User: An oily helical surface, rich in tyrosine, methionine and leucine, sits among arginines, lysines and glutamates. A binder has to fill the greasy parts without stranding a charge, and meet each charged neighbour with its opposite. That is the problem on this RNA polymerase sigma factor from Caldisericota, one of the proteins that guide the polymerase to promoters. The binder is a nanobody, numbered here simply along its chain.

Target sequence: MSIDLKEIIKRFKNGDDAAFEELYKGTVRYIYSIVYAYLLSKEDAEDVVQNTYLKIYALRKRIDDEKSLIAYMKRIAINYAFKMMRKRQTLKIAEPVSNDPEVKETAEEVLKNLEPQERLIMTLFYMDNASIKEICLLTGEKEGTIKSKLSRARDKLREVIANERV
Starting nanobody: DVQLQASGGGSVQAGGSLRLSCVASQNISTFPTLGWYRQVPGSQRERVALIVFGVIEYAGSVEGRFTISRDNAKNSIYLQMNNLKPEDSAVYYCRASDVNSYWGQGTQVTVSS

A model of the two together, with the target as the first chain:
């Protein structure tokens, strides 16, 4: 994606709604992928994404640079995702189950074999290229716990991939 | 909404090499699963090489000969195929997957004896 986030941020802070649309189009897949990996629900992930961008628009004057914007987007999205997960547990809503044949060949099928926190940490580490320290800040977990969960998640994935037939 | 364009197929003699490319219309860094599959007429599409997050796996029949890779800057997925055998002849499809699965249109690989 060839987005000049630095230029977009300048326009966005000055109330340029076209810049906000460019930001959304250039980042929504990224934000969605993180949220979906944690929630495994298209509807819930869409809700979190929508709320995230509404919040970013409302907070646009506080954003100083590209690092601040990316950090805000991730933090807001993850916090909404955590809130959604807590709501499920409070209401005793079961985690979504897919019976769609595409699940066998999609990321969803692989991700089902990981716990929600494992899915989030794997996504941040491998897709976002986040450092262990950054993941600690985003998740509130200790470095040792993050390293342990990464190791366990990789082992689970190797088993899942090795056992799957086409 | 997501489009994948596969290329690089062709005809080659056994023992030869080919490099398949797949260019995505969107940032490939957002797809937890990337892969190459192949299909011979009358058979099911089979997995050749897969990247799930940072974990790479190959079908046993191609391990050591094929290498999957990605270039996020070019939104591209590659399959380097070395020491090709006639049984590798197939239409090769790239795939990118998140909540949905998106497929390339396929590129023909033909390996002659």
């Amino acid at each position: 994606m060839s987005i000049d986030l630095k230029e977009i941020i300048k326009r966005f802070k000055n109330g340029d709604d076209a810049a906000f649309e460019e930001l959304y189009k250039g980042t929504v897949r990224y934000i969605y992928s993180i949220v979906y990996a944690y929630l495994l629900s298209k509807e819930d992930a869409e809700d979190v994404v929508q709320n995230t961008y509404l919040k970013i628009y409302a907070l646009r004057k506080r954003i100083d640079d590209e690092k601040s914007l990316i950090a805000y987007m991730k933090r807001i999205a993850i916090n909404y995702a955590f809130k959604m997960m807590r709501k499920r547990q409070t209401l005793k809503i079961a985690e979504p189950v897919s019976n769609d044949p595409e699940v066998k060949e999609t990321a969803e099928e692989v991700l089902k074999n990981l716990e929600p926190q494992e899915r989030l940490i794997m996504t941040l580490f491998y897709m976002d290229n986040a450092s262990i320290k950054e993941i600690c800040l985003l998740t509130g977990e200790k470095e040792g716990t993050i390293k342990s969960k990464l190791s366990r998640a990789r082992d689970k994935l190797r088993e899942v991939i090795a056992n799957e037939r086409v | 909404d997501v489009q994948l364009q596969a290329s690089g197929g062709g005809s080659v003699q056994a023992g030869g090499s080919l490099r398949l490319s797949c260019v995505a219309s969107q940032n490939i860094s957002t797809f937890p699963t990337l892969g190459w599959y192949r299909q011979v007429p009358g058979s099911q599409r089979e997995r050749v090489a897969l990247i799930v997050f940072g974990v790479i796996e190959y079908a046993g029949s191609v391990e050591g000969r094929f290498t999957i890779s990605r270039d996020n800057a070019k939104n591209s997925i590659y399959l380097q195929m070395n020491n090709l055998k006639p049984e590798d002849s197939a239409v090769y499809y790239c795939r990118a997957s998140d909540v949905n699965s998106y497929w390339g249109q396929g590129t023909q690989v033909t390996v002659s004896s």

Model: One caution first: both the complexes and the verdicts on binding come from computer modelling, not from experiments. Each step is compared with the running best, which at the outset is the starting nanobody.

User: The first step is Val55→Thr + Arg95→His. Val55, in CDR2, lies against the target's Leu157 and Arg158. Arg95, in CDR3, rests on the target's Glu105 and hydrogen-bonds to its backbone. Is the pair favourable or unfavourable for binding?

Model: Unfavourable, by prediction, so the running best stays as it is. The model doesn't place either new side chain reliably, so the contacts can't explain the drop. Nor can the blame be divided between the two changes from this step alone.

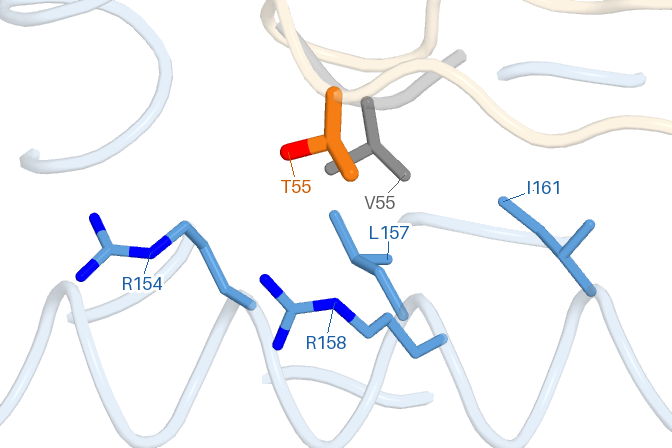
Val55→Thr beside the target's Arg154, Leu157, Arg158 and Ile161, with the old side chain in gray, the new one in orange and the target's residues in blue. Only one of the repeated predictions is pictured each time, with dashes for its possible hydrogen bonds; the description keeps to bonds found in a majority of the models.

User: Next is Gly54→Asp + Glu57→Asp, both in CDR2. Gly54 has only marginal contact with the target's Tyr126, while Glu57 sits against its Ile161. Better, worse or a tie?

Model: Better, in the prediction, and both changes carry forward. Asp54 now touches and hydrogen-bonds to Tyr126 and forms a salt bridge with the target's Arg154. Asp57 keeps Ile161 and adds a salt bridge with Arg165. Negative side chains facing target arginines are a likely reason, though the step doesn't show which aspartate matters more.

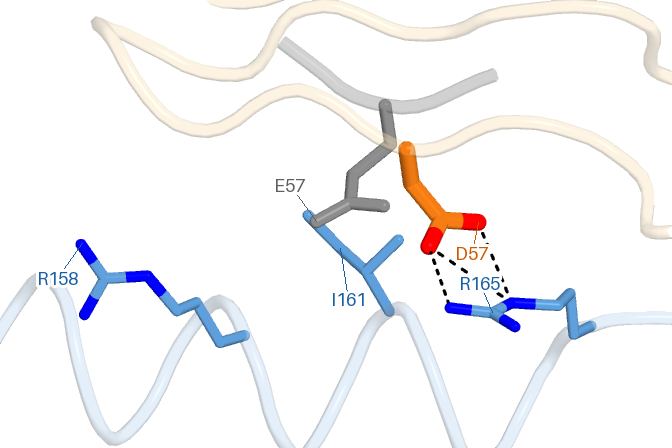
Glu57→Asp beside the target's Arg158, Ile161 and Arg165.

User: With both aspartates in place, consider Thr33→Arg in CDR1. Thr33 only grazes the target's Glu105 and Ala107. Is the change harmful or helpful?

Model: Helpful, apparently: predicted binding improves, and Arg33 joins the running best. It forms salt bridges with the target's Glu105 and Glu164, hydrogen-bonds to the backbone of Glu105, and lies along Thr106 and Ala107. A positive charge between two acids is probably what suits this spot.

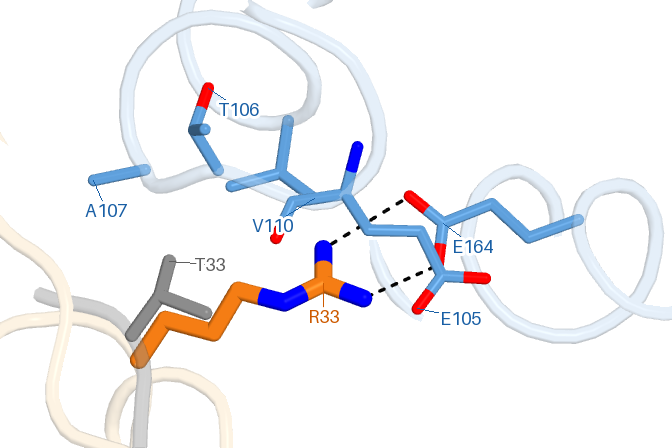
Thr33→Arg beside the target's Glu105, Thr106, Ala107, Val110 and Glu164.

User: Now Thr30→Ser + Arg33→Phe, both in CDR1. Thr30 has slight contact with the target's Arg29, Ser33 and Met127, and Arg33 has the contacts you just described. Would ordering this pair give me a better binder than I have now?

Model: No, a much worse binder is predicted, and the running best keeps Thr30 and Arg33. Phe33 reaches only the target's Ala107, and Ser30 touches much what Thr30 did. An aromatic ring can't pair with the two glutamates, which is a plausible reason, but the two changes aren't separated here.

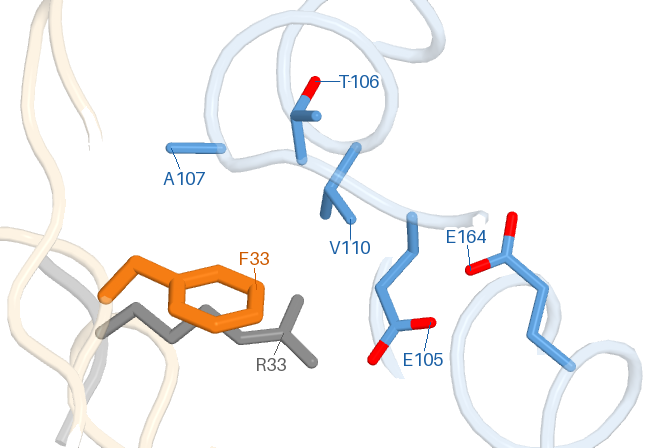
Arg33→Phe beside the target's Glu105, Thr106, Ala107, Val110 and Glu164.

User: Then take position 33 alone: Arg33→Gly, giving up the same salt bridges and backbone hydrogen bond. What verdict would you give it for binding the target?

Model: Unfavourable; predicted binding goes down, and by a large margin, so Arg33 stays. Gly33 has little more than a brush with the target's Ala107. Nearby, the binder's Tyr37 loses a hydrogen bond to Glu105, and its Arg47 loses a salt bridge with Glu164. With no other change involved, the drop most likely reflects the missing arginine side chain.

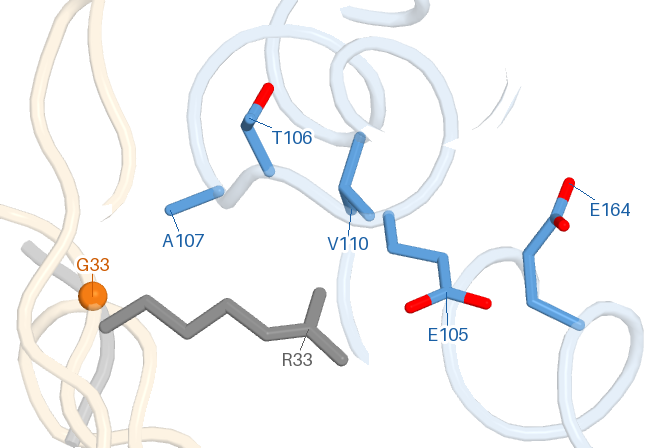
Arg33→Gly beside the target's Glu105, Thr106, Ala107, Val110 and Glu164.

User: Next comes Ser29→Tyr + Tyr102→Gln. Ser29, in CDR1, is at the edge of the target's Met127. Tyr102, in CDR3, is at the edge of its Arg29. What is the impact on binding strength?

Model: Predicted binding strength is unaffected, and neither change is kept. Tyr29 now lies against the target's Tyr30, whereas Gln102 has no lasting contact. Both old residues sat at the margin, so there was perhaps little to lose. A small gain from one change could still be hiding a small loss from the other.

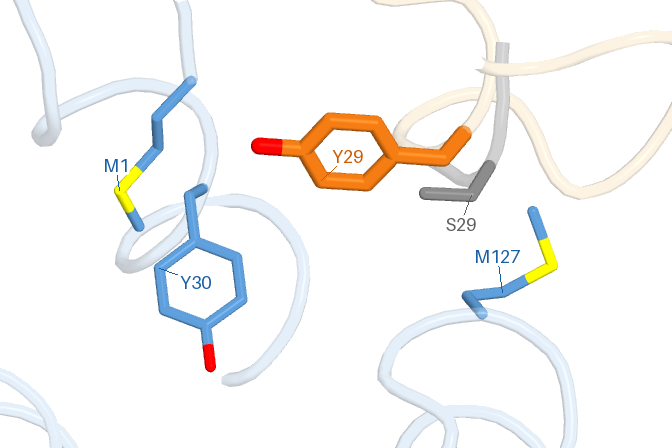
Ser29→Tyr beside the target's Met1, Tyr30 and Met127.

User: The same CDR1 position again, this time Ser29→Val on its own. The serine still only skims Met127. Favourable or unfavourable?

Model: Neither; it looks neutral in the prediction, and Ser29 stays. Val29 also only skims Met127. Around it, the binder's Thr30 settles on the target's Tyr30, but Gln26 loses its hydrogen bond to the target's Arg29. A short, oily side chain probably reaches too little here to matter.

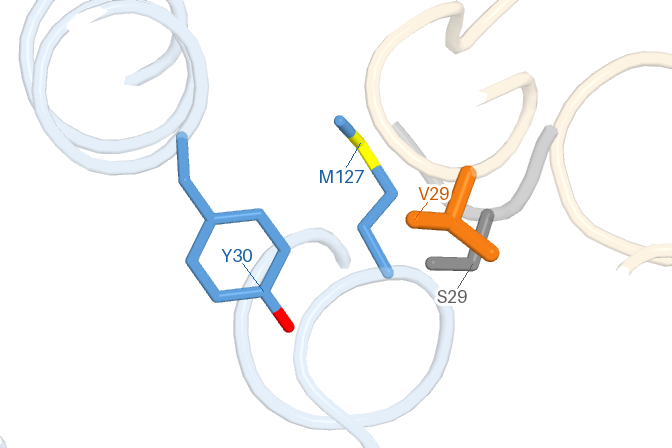
Ser29→Val beside the target's Tyr30 and Met127.

User: Back to CDR2 with Val55→Thr alone. In the running best, Val55 rests on the target's Leu157, Arg158 and Ile161. Better, worse or a tie?

Model: Worse, as predicted, so the valine stays. Thr55 keeps Arg158 and Ile161 but loses Leu157. Threonine is close to valine in size but more polar, which probably suits this oily contact less well. It also means the valine change could account for at least part of the first step's drop, while the effect of histidine at 95 remains open.

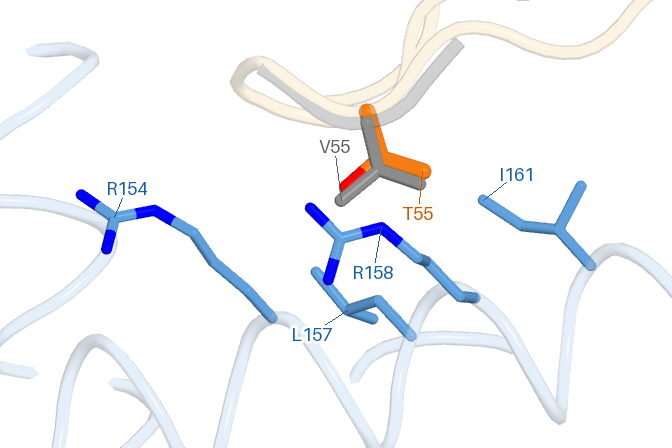
Val55→Thr beside the target's Arg154, Leu157, Arg158 and Ile161.

User: Also in CDR2, Phe53→Gly. Phe53 sits among the target's Leu111, Met122, Thr123, Tyr126, Met127 and Leu157. Harmful or helpful?

Model: Harmful, apparently, with a large predicted loss, so Phe53 remains. The model gives no dependable placement for the glycine variant, so its new contacts can't be read. The likely reason is simply that glycine has no side chain to fill the oily pocket the ring occupied.

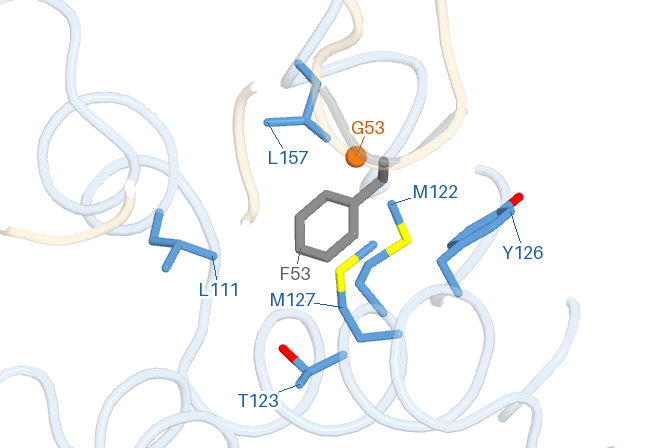
Phe53→Gly, laid onto the earlier design's pose, beside the target's Leu111, Met122, Thr123, Tyr126, Met127 and Leu157.

User: In CDR1, Pro32→Trp. Pro32 touches the target's Ala107 and Met127. Would ordering it give me a better binder than I have now?

Model: No, an equivalent binder is predicted, and Pro32 stays. Trp32 spreads over the target's Ser33, Tyr36, Ala37, Ala107, Leu111 and Met127, and hydrogen-bonds to Thr123. The binder's Arg33, meanwhile, loses its contact with Thr106. Judged by contacts alone this might look like a gain, so they don't explain the flat result.

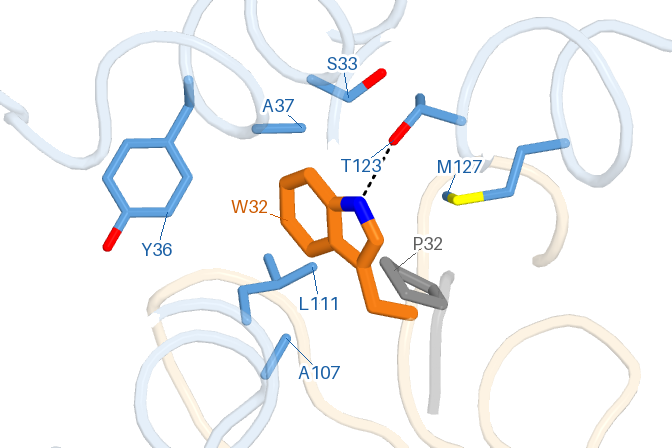
Pro32→Trp beside the target's Ser33, Tyr36, Ala37, Ala107, Leu111, Thr123 and Met127.

User: Position 29 once more, with Ser29→Arg. The serine's only neighbour is still Met127, at a distance. What verdict would you give?

Model: Favourable; predicted binding goes up, and Arg29 joins the running best. It now lies against Met127. Elsewhere, the binder's Arg47 gains a salt bridge with the target's Glu105, and Arg95 a hydrogen bond to the backbone of Lys104. Perhaps a long side chain with a charged end suits this edge, where valine and tyrosine showed no benefit, but the contacts only partly explain the gain.

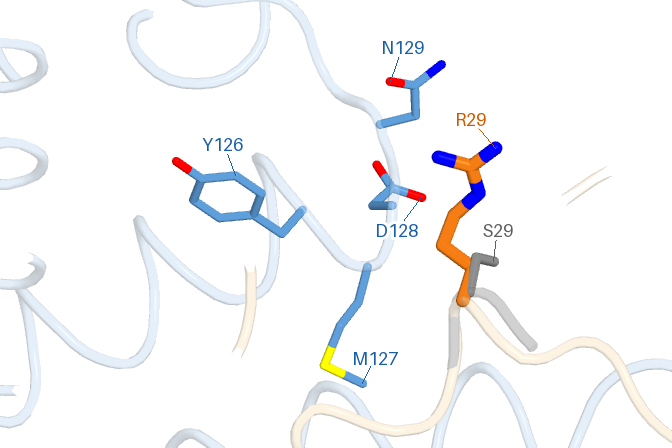
Ser29→Arg beside the target's Tyr126, Met127, Asp128 and Asn129.

User: With Arg29 now present, Phe53→Gly comes up again. The ring touches Leu111, Met122, Tyr126, Met127 and Leu157. What does the change do to binding strength?

Model: Predicted binding strength decreases, again by a lot, and Phe53 stays. Gly53 keeps only a trace of contact with Tyr126. The binder's Arg33 also loses its salt bridge with Glu105, and Arg95 its hydrogen bond to the backbone of Lys104. An emptied oily pocket remains the likeliest cause, and Arg29 doesn't make up for it.

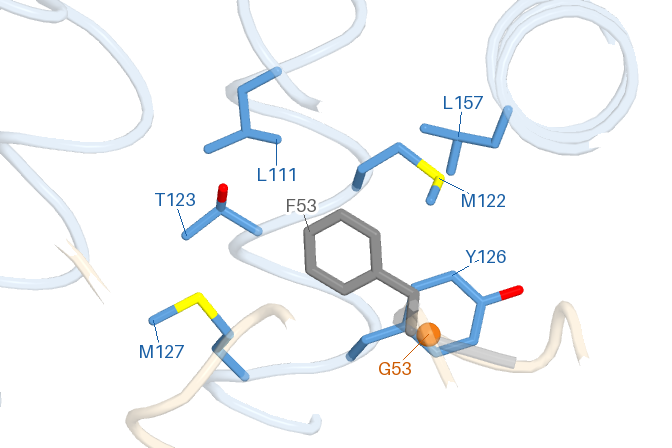
Phe53→Gly beside the target's Leu111, Met122, Thr123, Tyr126, Met127 and Leu157.

User: Now Asp57→Asn in CDR2. Asp57 rests on the target's Ile161 and Arg165, with a salt bridge to the arginine. Favourable or unfavourable?

Model: Neither; the prediction is neutral, and Asp57 stays. Asn57 still meets Ile161 but, having no charge, gives up the salt bridge. Several CDR3 contacts around Glu105 also rearrange. That salt bridge, at the rim of the interface, seems to add little by itself in this design.

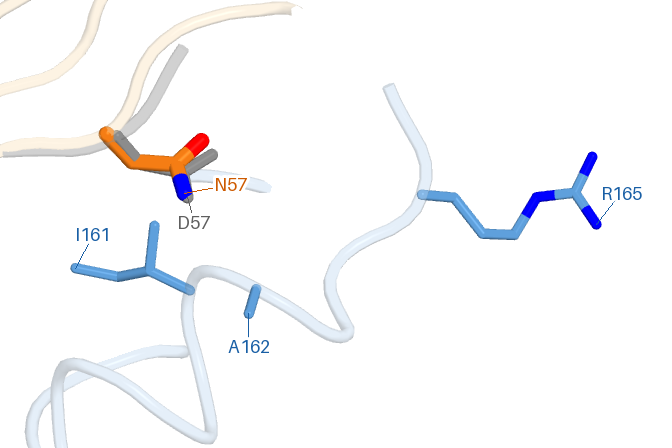
Asp57→Asn beside the target's Ile161, Ala162 and Arg165.

User: Next door is Tyr58→Leu. Tyr58 has only faint contact with the target's Arg165. Better, worse or a tie?

Model: A predicted tie, so Tyr58 stays. Leu58 has the same faint contact. The model also drops salt bridges from the binder's Arg33 and Arg47 to Glu105, yet the outcome holds level, which the contacts don't explain. The position itself probably touches too little for its side chain to count.

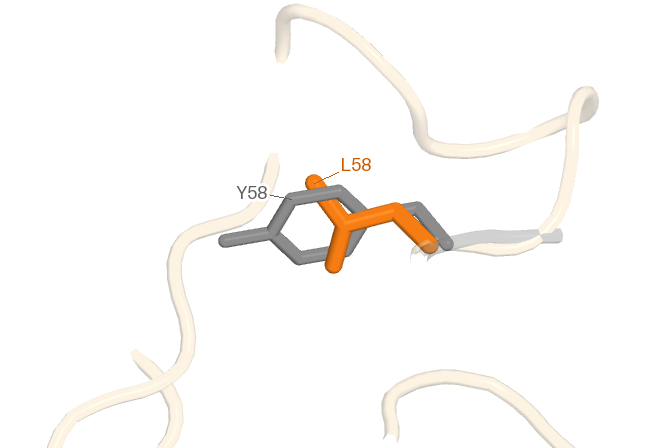
Tyr58→Leu, with no target residue close enough to be drawn.

User: In CDR1, Thr30→Met. Thr30 lightly meets the target's Ser33 and Met127. Harmful or helpful?

Model: Neither, apparently: predicted binding is level, and the threonine stays. Met30 settles on the target's Tyr30 and Met127, but the binder's Arg47 loses its salt bridge with Glu105, and Arg95 its hydrogen bond to the Lys104 backbone. The extra oily contact may be offset by those losses.

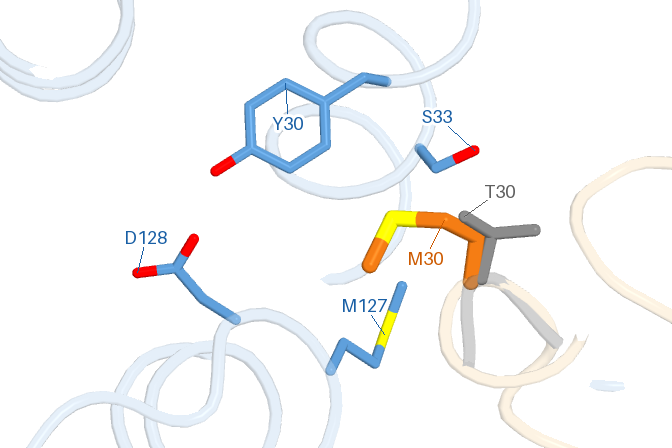
Thr30→Met beside the target's Tyr30, Ser33, Met127 and Asp128.

User: Tyr58→Thr, then, from the same faint contact with Arg165. Would ordering it give me a better binder than I have now?

Model: No, an equivalent binder is expected, and Tyr58 stays. Thr58 is just as peripheral. As with leucine, the salt bridges from Arg33 and Arg47 to Glu105 disappear from the model without a change in outcome. Large or small, the side chain here seems to matter little.

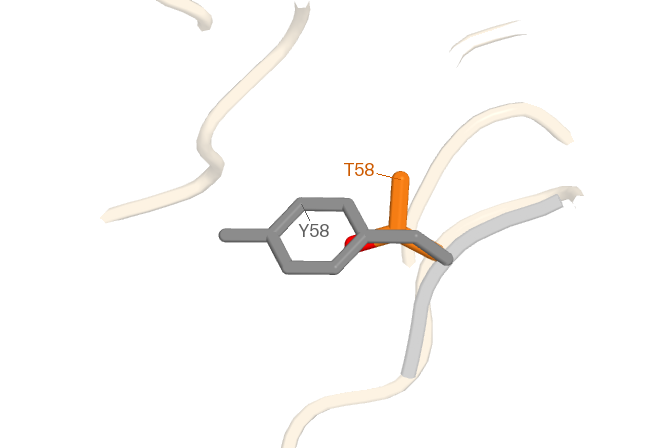
Tyr58→Thr, with no target residue close enough to be drawn.

User: Then Ala59→Asp + Ser97→Gly. Ala59, in CDR2, is just within reach of the target's Arg165. Ser97, in CDR3, lightly meets Glu105, Thr106 and Ala107. What verdict for this pair?

Model: Neutral; predicted binding is flat, and neither change is kept. Asp59 finds no lasting contact, and Gly97 keeps the serine's light ones. Arg29 gains a hydrogen bond to the backbone of Tyr126, while Arg33 loses one to the backbone of Glu105. Neither original side chain was doing much, which may be why, though opposing effects can't be excluded.

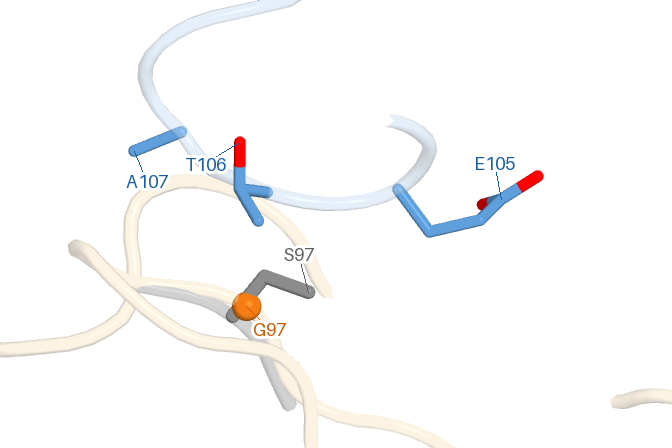
Ser97→Gly beside the target's Glu105, Thr106 and Ala107.

User: Still in CDR3, Asp98→Leu. Asp98 forms a salt bridge with the target's Arg29. What is the impact on binding strength?

Model: Predicted binding strength increases, and Leu98 joins the running best. The salt bridge is gone, and the leucine lies against the target's Ser33, Tyr36 and Ala37 instead. An oily side chain probably suits this mostly nonpolar patch better than a charged one, even at the price of an ion pair.

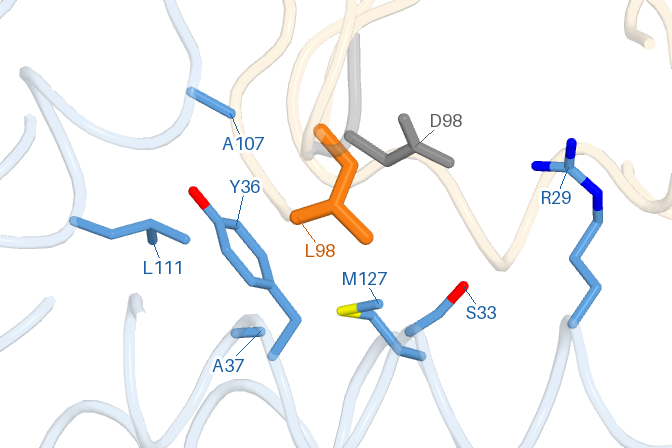
Asp98→Leu beside the target's Arg29, Ser33, Tyr36, Ala37, Ala107, Leu111 and Met127.

User: So which design ends up on top, and what does it contain?

Model: The last running best is the overall best. It carries Ser29→Arg, Thr33→Arg, Gly54→Asp, Glu57→Asp and Asp98→Leu, and is predicted to bind far better than the starting nanobody. Whether it binds in reality is unknown.

Final design: DVQLQASGGGSVQAGGSLRLSCVASQNIRTFPRLGWYRQVPGSQRERVALIVFDVIDYAGSVEGRFTISRDNAKNSIYLQMNNLKPEDSAVYYCRASLVNSYWGQGTQVTVSS

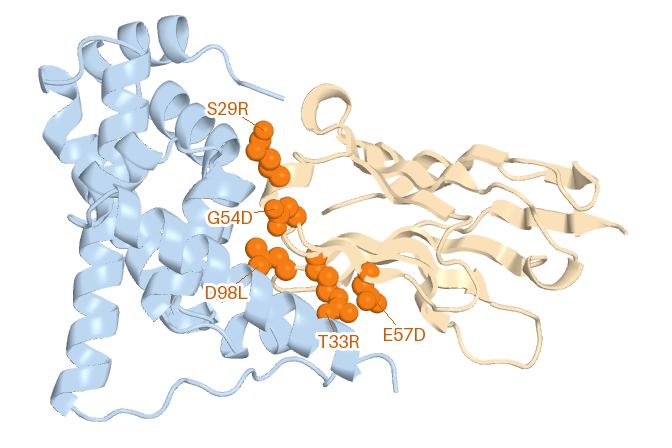
The whole final complex, with the target in pale blue, the binder in pale orange, and the side chains that differ from the start as orange spheres.

User: What, then, does this target want from a binder?

Model: The predictions favor an oily core with well-placed charges around it. At the core, Phe53 fills the pocket formed by Leu111, Met122, Thr123, Tyr126, Met127 and Leu157. Replacing it with glycine is costly both times, though no other large side chain is tried. Val55 should stay nonpolar, since threonine is predicted to be worse. Position 98 favors leucine over aspartate, against Tyr36 and Ala37.

Around that core, position 33 wants an arginine facing Glu105 and Glu164; glycine there is predicted to be far worse, as is phenylalanine when paired with Thr30→Ser. Arginine also does best at 29, where valine alone, and tyrosine alongside Tyr102→Gln, only match serine. Aspartates at 54 and 57 help as a pair, facing Arg154 and Arg165. Since asparagine at 57 costs nothing noticeable, Asp54 may matter more, but no step isolates it.

Other positions look tolerant: 58 accepts leucine or threonine, 30 accepts methionine, and 32 accepts tryptophan, all without predicted gain. Arg95 is best left alone, because histidine there is tried only alongside the unfavourable threonine at 55.

What to avoid, then, is emptying the pocket under Phe53, putting a polar group at 55, or removing the positive charge at 33. Nor should contacts be taken at face value: tryptophan at 32 gains many for no predicted benefit, while leucine at 98 gives up a salt bridge and is still predicted to improve binding.